# Shaping a minibinder against the bacterial ribonuclease P protein

A lone tryptophan stood out in the binding site on the protein component of bacterial ribonuclease P. With a leucine and a valine, it formed a hydrophobic patch on a surface otherwise crowded with arginines. The starting design against this site was an 88-residue minibinder.

Target sequence: MPRRARLGRGTELTACWEEGRKLRTPSLDLAWRANQAGHPRLGIVVPRFQQTAVARNRLRRRLREVLRRGPLHTLPPVDLVVRAKRTAYAASFAVLRAELTEATARIA

Starting binder: DEDEEEEEITDLLYEIADSLPLDFQVDASAILDDENPVVNIFFFAYEGDDYDDPTVVMLEVSLEDVEENPDEVAREAVEEAIEEFEAQ

In silico complex, binder last:
Amino acid sequence: MPRRARLGRGTELTACWEEGRKLRTPSLDLAWRANQAGHPRLGIVVPRFQQTAVARNRLRRRLREVLRRGPLHTLPPVDLVVRAKRTAYAASFAVLRAELTEATARIA
Amino acid sequence: DEDEEEEEITDLLYEIADSLPLDFQVDASAILDDENPVVNIFFFAYEGDDYDDPTVVMLEVSLEDVEENPDEVAREAVEEAIEEFEAQ
């Protein structure tokens, strides 16, 4: 995922998480708000939920890949933080893609 | 690579927190900052099986400090997060 599409400033992460609009899916919690960067910026948060490190890191990379392939190109200029729920560990790539595609369409 | 560094820092934070005798669960996620040489850390606290509404603490640590003294800096960050969780 390109560096400019990362939501990487601590104050902006905090603001998006605490002040942003919320959207929930079966596998994910989303927080988003309009930004001044002129393009989408994405943060991905994956708690371990007592899973292995391997499982957590795999899920994080899958979420990044789903976002990179679709929503990154269709979202308006918003900051978006995606937090995995525990159920995300059992979700297939197709399920995560469907959930993120539908959720981010509602942000547009 | 940034993904690997974020994963390594996150794993260290989690393992330190898991080693402590706490009445609640502590989880973490580290994100490298785009502009400043810092690591942004989300800490989550869960009581029992209540995963839907964690208490969240966000901390910032120096990237240079983490790279030079990872175990010490991670321990201090975890301890600070725990103090904040317990102050609530």

All structures and binding changes described here were computed from modelled interfaces, and none was measured.

At the start, the binder's first helix lay along target R56, N57, R60, R61 and R64. Its first strand ran past target P47, R48 and F49, while binder F42, on the second strand, rested on the patch of target L13, W17 and V45. Each design was compared with the best one so far, called the reference. Mutations always refer to the binder.

## The first helix and the first strand with its loop

The binder bearing E7D was predicted to perform like the reference. Binder E7, in the first helix, lay against target N57 and R60 and formed salt bridges with R60 and R61. Aspartate, shorter by a methylene group, kept those bridges and also paired with target R56. Either acid apparently suited this cluster of arginines, and the starting design remained the reference.

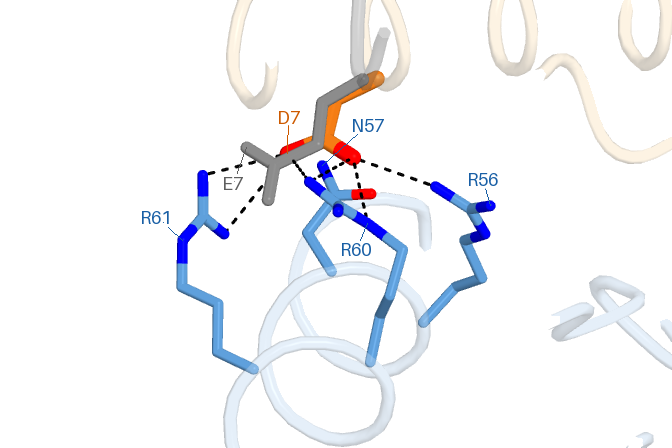
Binder mutation E7D, with the old side chain in gray, the new one in orange, and target R56, N57, R60 and R61 in blue. Here and below, any dashes link polar atoms that lie close in one sampled model; the description keeps to bonds found in a majority of the models.

The D34P variant was expected to leave the binder far better able to bind the target. In the loop after the first strand, binder D34 had formed a salt bridge with target R6. Proline gave that up, settled against target R6 and G8, and made a backbone hydrogen bond to R3. Binder S29 also gained a hydrogen bond to the backbone of target V46. Because its ring restricts the backbone, proline may have held the loop in a shape that fitted the target. This design became the reference.

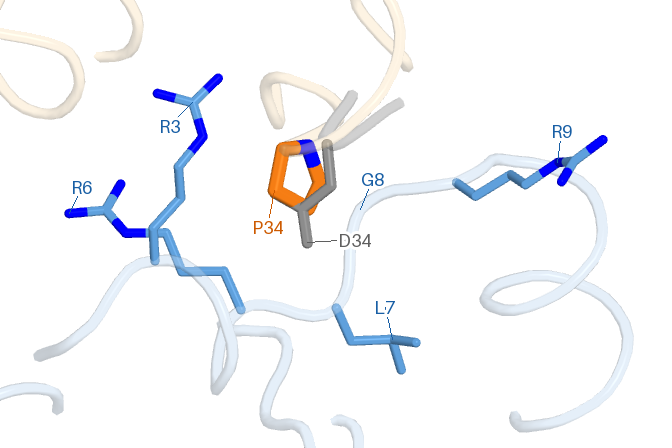
Binder mutation D34P beside target R3, R6, L7, G8 and R9.

The D11Q mutant looked, in the prediction, like a large step backward. Binder D11, in the first helix, only grazed target R48, A53 and N57, and glutamine made equally faint contact with A53 and R56. These contacts explained little, although salt bridges from binder D3 to target R60 and from binder E7 to target R61 disappeared as others rearranged. A negative charge may have helped here even without close pairing.

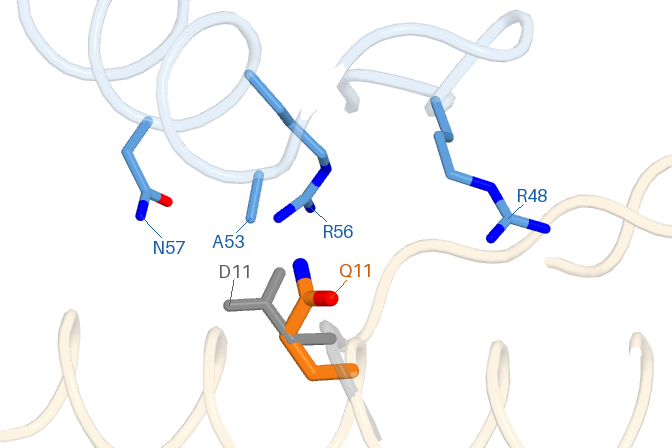
Binder mutation D11Q near target R48, A53, R56 and N57.

The binder bearing D27V was modelled to engage the target much less tightly than the reference did. From the first strand, binder D27 had nestled against target P47 and R48 and hydrogen-bonded to the backbone of R48 and F49. Valine retained only the P47 contact, and the binder shifted position. Its side chain could accept no hydrogen bond, which probably removed an anchor on this target loop.

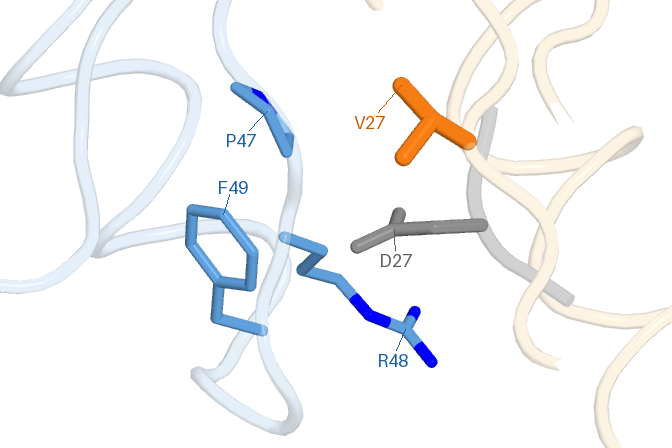
Binder mutation D27V against target P47, R48 and F49.

When introduced into the binder, D3A severely impaired predicted binding. Near the start of the first helix, binder D3 had formed salt bridges with target R6, R60 and R64. Alanine offered just a backbone hydrogen bond to R60. The likely cost was the loss of a charge placed where arginines from a target loop and helix converged.

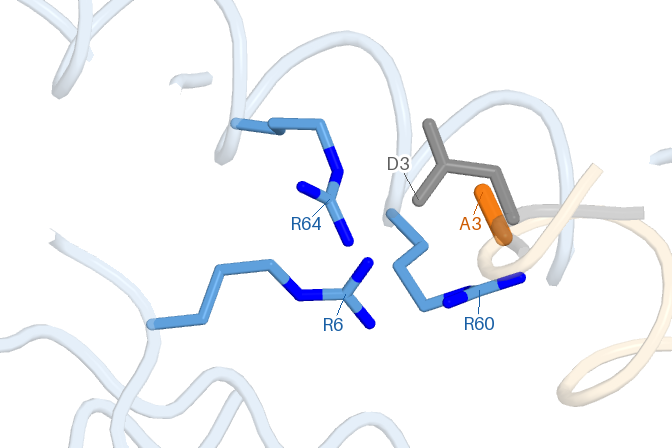
Binder mutation D3A among target R6, R60 and R64.

For E7Q, the computed result was a large regression from the reference. Glutamine stayed against target N57 and hydrogen-bonded to R56 and N57, but the glutamate's salt bridges to target R60 and R61 were gone. Aspartate had earlier preserved the charge and been tolerated, whereas glutamine preserved the size and was not. Charge therefore seemed to matter more than length at this helix position.

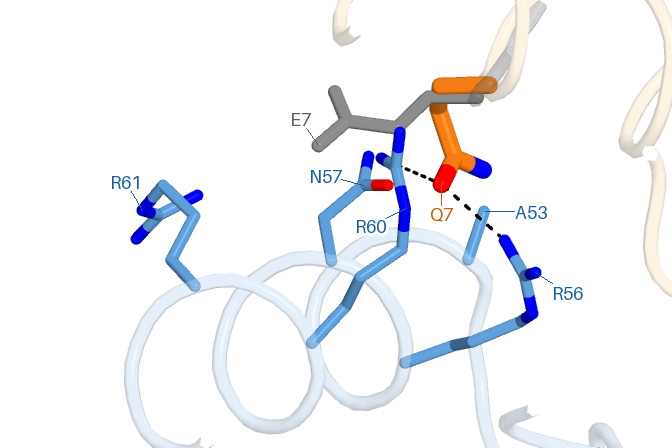
Binder mutation E7Q with target A53, R56, N57, R60 and R61.

## Around the target's central loop and arginine-rich helix

The binder bearing Y51R was predicted to underperform the reference by a wide margin. Binder Y51, in the loop between the second and third strands, had leaned on target F49 and R86. Arginine found no lasting contact. An aromatic ring can lie against both a phenyl ring and a guanidinium group, whereas the new positive charge was probably repelled by target R86.

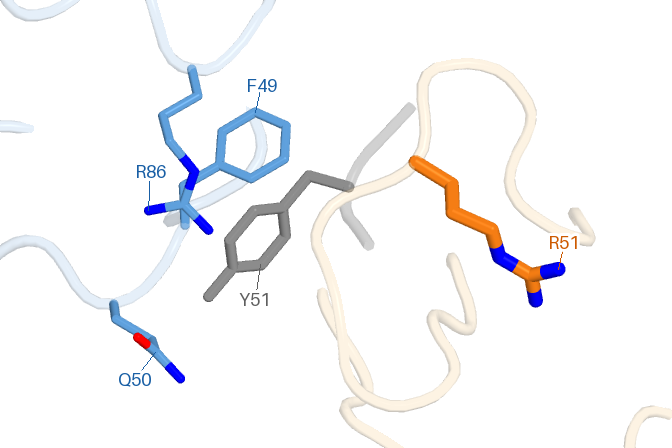
Binder mutation Y51R near target F49, Q50 and R86.

The E15K variant was expected to leave the binder far less able to bind. Binder E15, in the first helix, had formed a salt bridge with target R48. With lysine there, the binder could not be placed reliably on the target, so its new contacts were unknown. Replacing attraction to R48 with repulsion was a plausible cause.

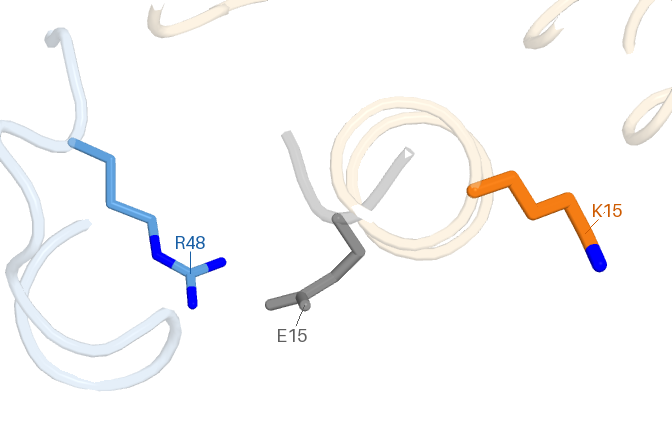
Binder mutation E15K near target R48, with the variant superimposed on the earlier design's pose.

The D3H + E7K mutant looked like a major setback in the calculations. Between them, the original helix acids had paired with target R6, R60, R61 and R64, and the variant yielded no trustworthy bound arrangement. Putting a mostly neutral histidine and a positive lysine before these arginines presumably spoiled the charge match, although the damage could not be divided between the mutations.

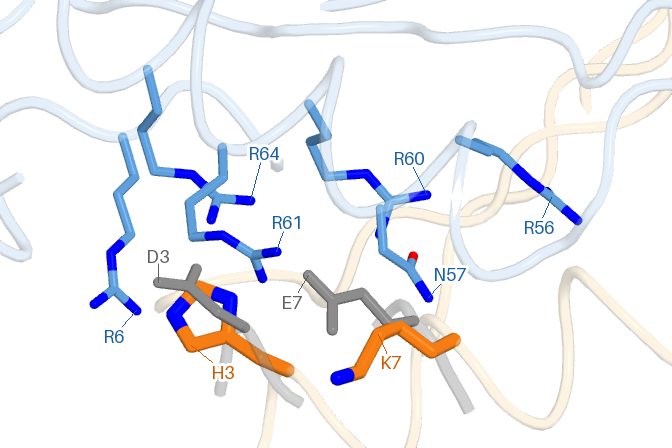
Binder mutations D3H + E7K with target R6, R56, N57, R60, R61 and R64.

The binder bearing D27S was computed to hold the target far less tightly than the reference did. Like valine, serine touched target P47 but lacked the aspartate's hydrogen bonds to the backbone of R48 and F49. Nearby, binder S29 lost its contacts with target V45 and V46. Polarity alone thus seemed insufficient at this strand position, which probably needed the reach and charge of the carboxylate.

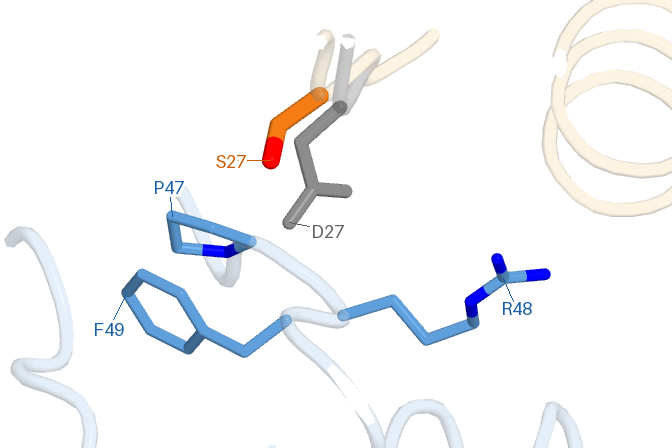
Binder mutation D27S against target P47, R48 and F49.

Introducing D11H impaired predicted binding. Histidine merely brushed target A53, where aspartate had lightly touched R48, A53 and N57, and binder D18 gained a salt bridge to target R48. The contacts again gave no clear explanation, but histidine and glutamine had both removed a negative charge from a positive neighbourhood.

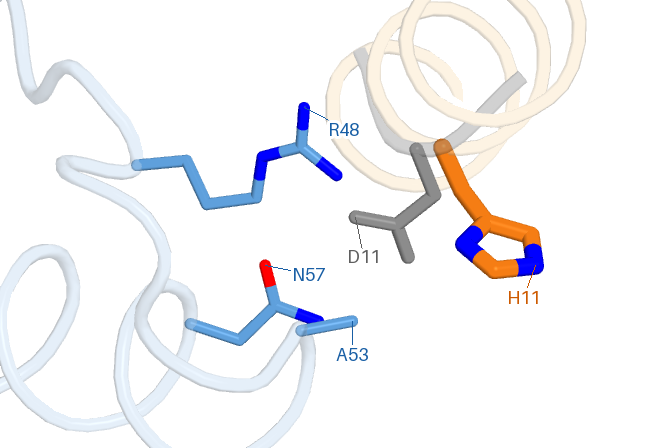
Binder mutation D11H near target R48, A53 and N57.

With D3T, the modelled outcome was a regression from the reference. Threonine lay against target R61 and R64 and hydrogen-bonded to R64, replacing the aspartate's salt bridges to R6, R60 and R64. These substitute contacts may explain why the penalty was milder than with alanine, though neither neutral residue matched the acid. The reference still carried D34P alone.

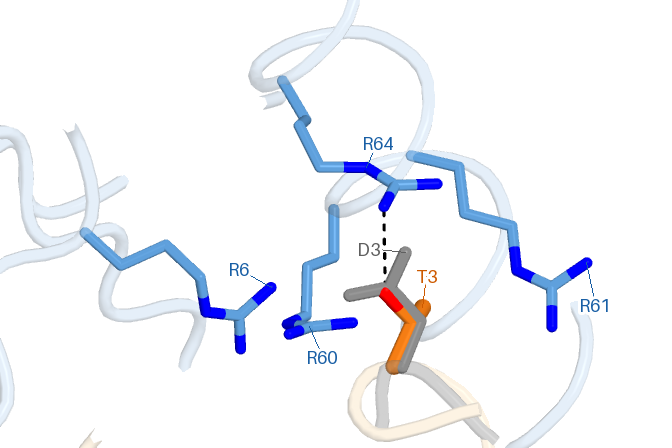
Binder mutation D3T among target R6, R60, R61 and R64.

## The first helix and the third strand

The binder bearing Y14D + M58I was predicted to outperform the reference. In the first helix, binder Y14 had simply rested on target R48, whereas aspartate kept that contact and formed salt bridges with R48 and R56. Binder D11 and D18 also gained bridges to target R56 and R48, respectively. On the third strand, binder M58 had touched target L13 and T14, and the branched isoleucine touched T14 and W17.

Better charge pairing, a different fit on the hydrophobic patch, or both could have produced the gain. The two mutations were carried forward together in the new reference.

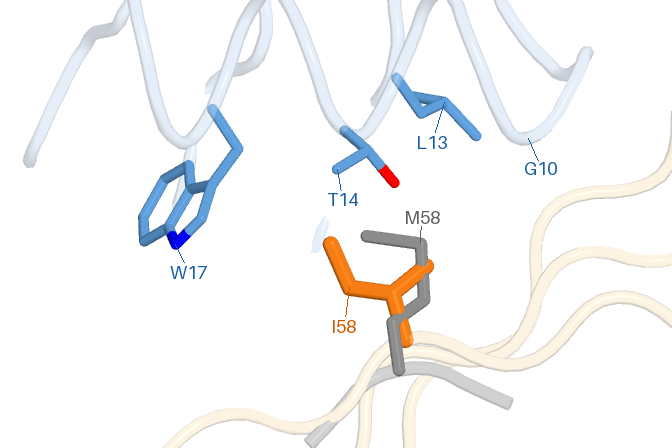
Binder mutation M58I beside target G10, L13, T14 and W17.

The D14M variant was expected to leave the binder less able to bind. Methionine only skimmed target R48 and R56, with which the aspartate had formed salt bridges. The binder also moved, and its E2 and D3 lost their bridges to target R3 and R6, respectively. This supported a role for the acid at binder position 14, without revealing what M58I had contributed.

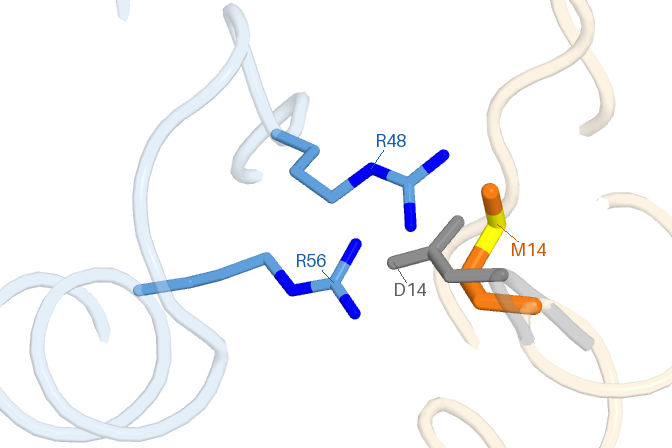
Binder mutation D14M near target R48 and R56.

The V56E mutant looked like an improvement in the model. On the third strand, binder V56 had scarcely reached target W17. The longer glutamate lay against that tryptophan, hydrogen-bonded to it and formed a salt bridge with target R83. Glutamate probably suited this edge of the patch because its methylene groups could meet the ring while its carboxylate served the indole NH and the arginine.

Elsewhere, binder Y46 and G48 gained hydrogen bonds to target Q50 as binder Q25 lost its own, and binder I58 parted from target W17. This design became the reference.

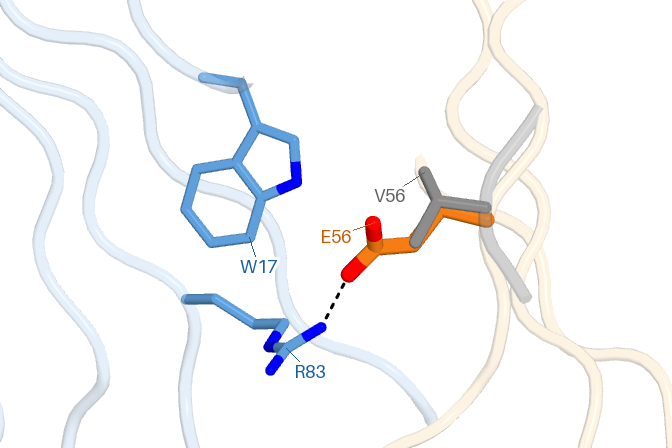
Binder mutation V56E with target W17 and R83.

The binder bearing D11I was predicted to engage the target much more weakly than the reference did. By this stage, binder D11 had a salt bridge to target R56 and a hydrogen bond to N57. Isoleucine could form neither and made no persistent contact, and the binder changed position. An amide, an imidazole and now a hydrocarbon had all fallen short here, consistent with a preference for negative charge.

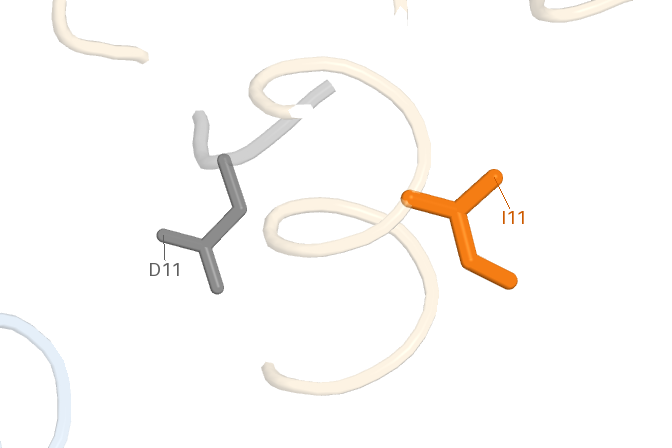
Binder mutation D11I, with the old binder superimposed on the new pose and no target residue near enough to be drawn.

When introduced into the updated binder, E7D had essentially no effect on computed binding. Aspartate preserved the glutamate's contact with target N57 and its salt bridge to R61, and added a bridge to R60, while binder E6 stopped leaning on that arginine. As before, the two acids appeared interchangeable, and the reference kept E7.

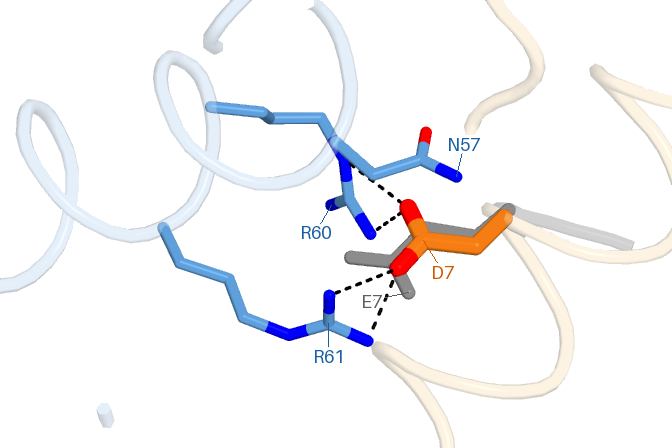
Binder mutation E7D beside target N57, R60 and R61.

## The loop leading into the third strand

For D53P, the prediction was a decline from the reference. Binder D53 had made only glancing contact with target R24, and proline had no stable partner. In the same loop, binder G48 and Y51 lost their hydrogen bonds to target Q50, with G48 bonding to target R86 instead. Proline may have constrained this loop in a less suitable shape, though the missing charge could also have mattered.

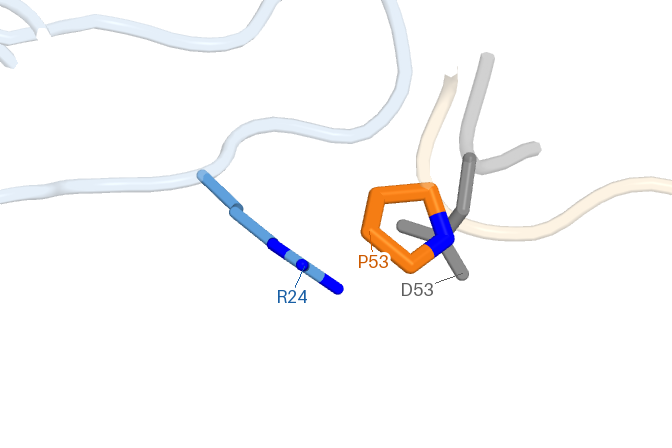
Binder mutation D53P near target R24.

The binder bearing P54Y underperformed the reference in the prediction. Binder P54 had sat against both target F49 and R83. Tyrosine kept the R83 contact and added a hydrogen bond to it, but no longer touched F49. The new bond apparently did not repay the loss of proline's compact fit or its restraint on the loop.

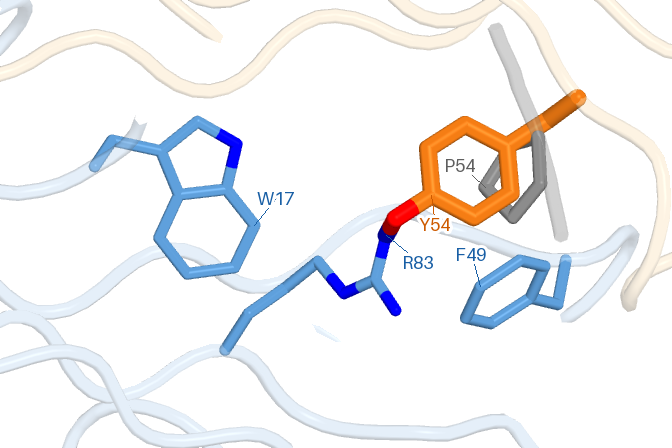
Binder mutation P54Y with target W17, F49 and R83.

## The interface as a whole

The best design carried Y14D + D34P + V56E + M58I. It was predicted to bind far better than the starting design, and its interface was modelled with confidence.

Final binder: DEDEEEEEITDLLDEIADSLPLDFQVDASAILDPENPVVNIFFFAYEGDDYDDPTEVILEVSLEDVEENPDEVAREAVEEAIEEFEAQ

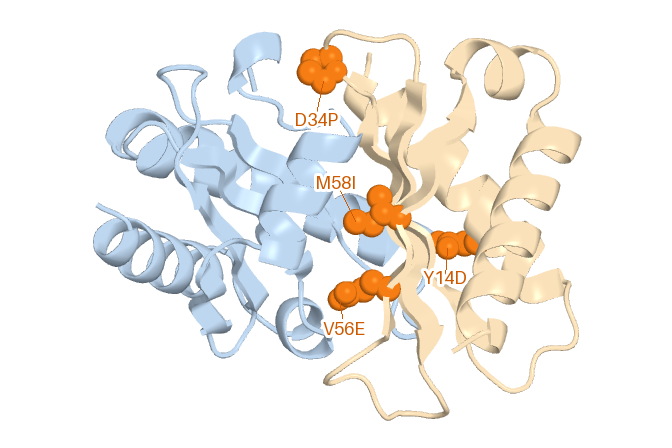
The whole final complex, with the target in pale blue, the binder in pale orange and the side chains that differ from the start as orange spheres.

The predictions favored an acidic face on the binder's first helix, matched to the target's arginines: aspartate at positions 3, 11 and 14, either acid at 7, and glutamate at 15. On the binder's sheet, they favored aspartate at 27, bonded to the backbone of target R48 and F49, and glutamate at 56, reaching target W17 and R83. Binder I31, F42 and F44 covered the hydrophobic surface around target L13, W17 and V45, although no mutation tested them, and I58 was never assessed alone.

In the binder's loops, the predictions favored proline at 34 and 54 and an aromatic tyrosine at 51, but disfavored proline at 53, so its value depended on location. They weighed against neutralizing the helix acids, replacing D27 with a small polar or hydrophobic residue, and presenting lysine or arginine to this already positive surface.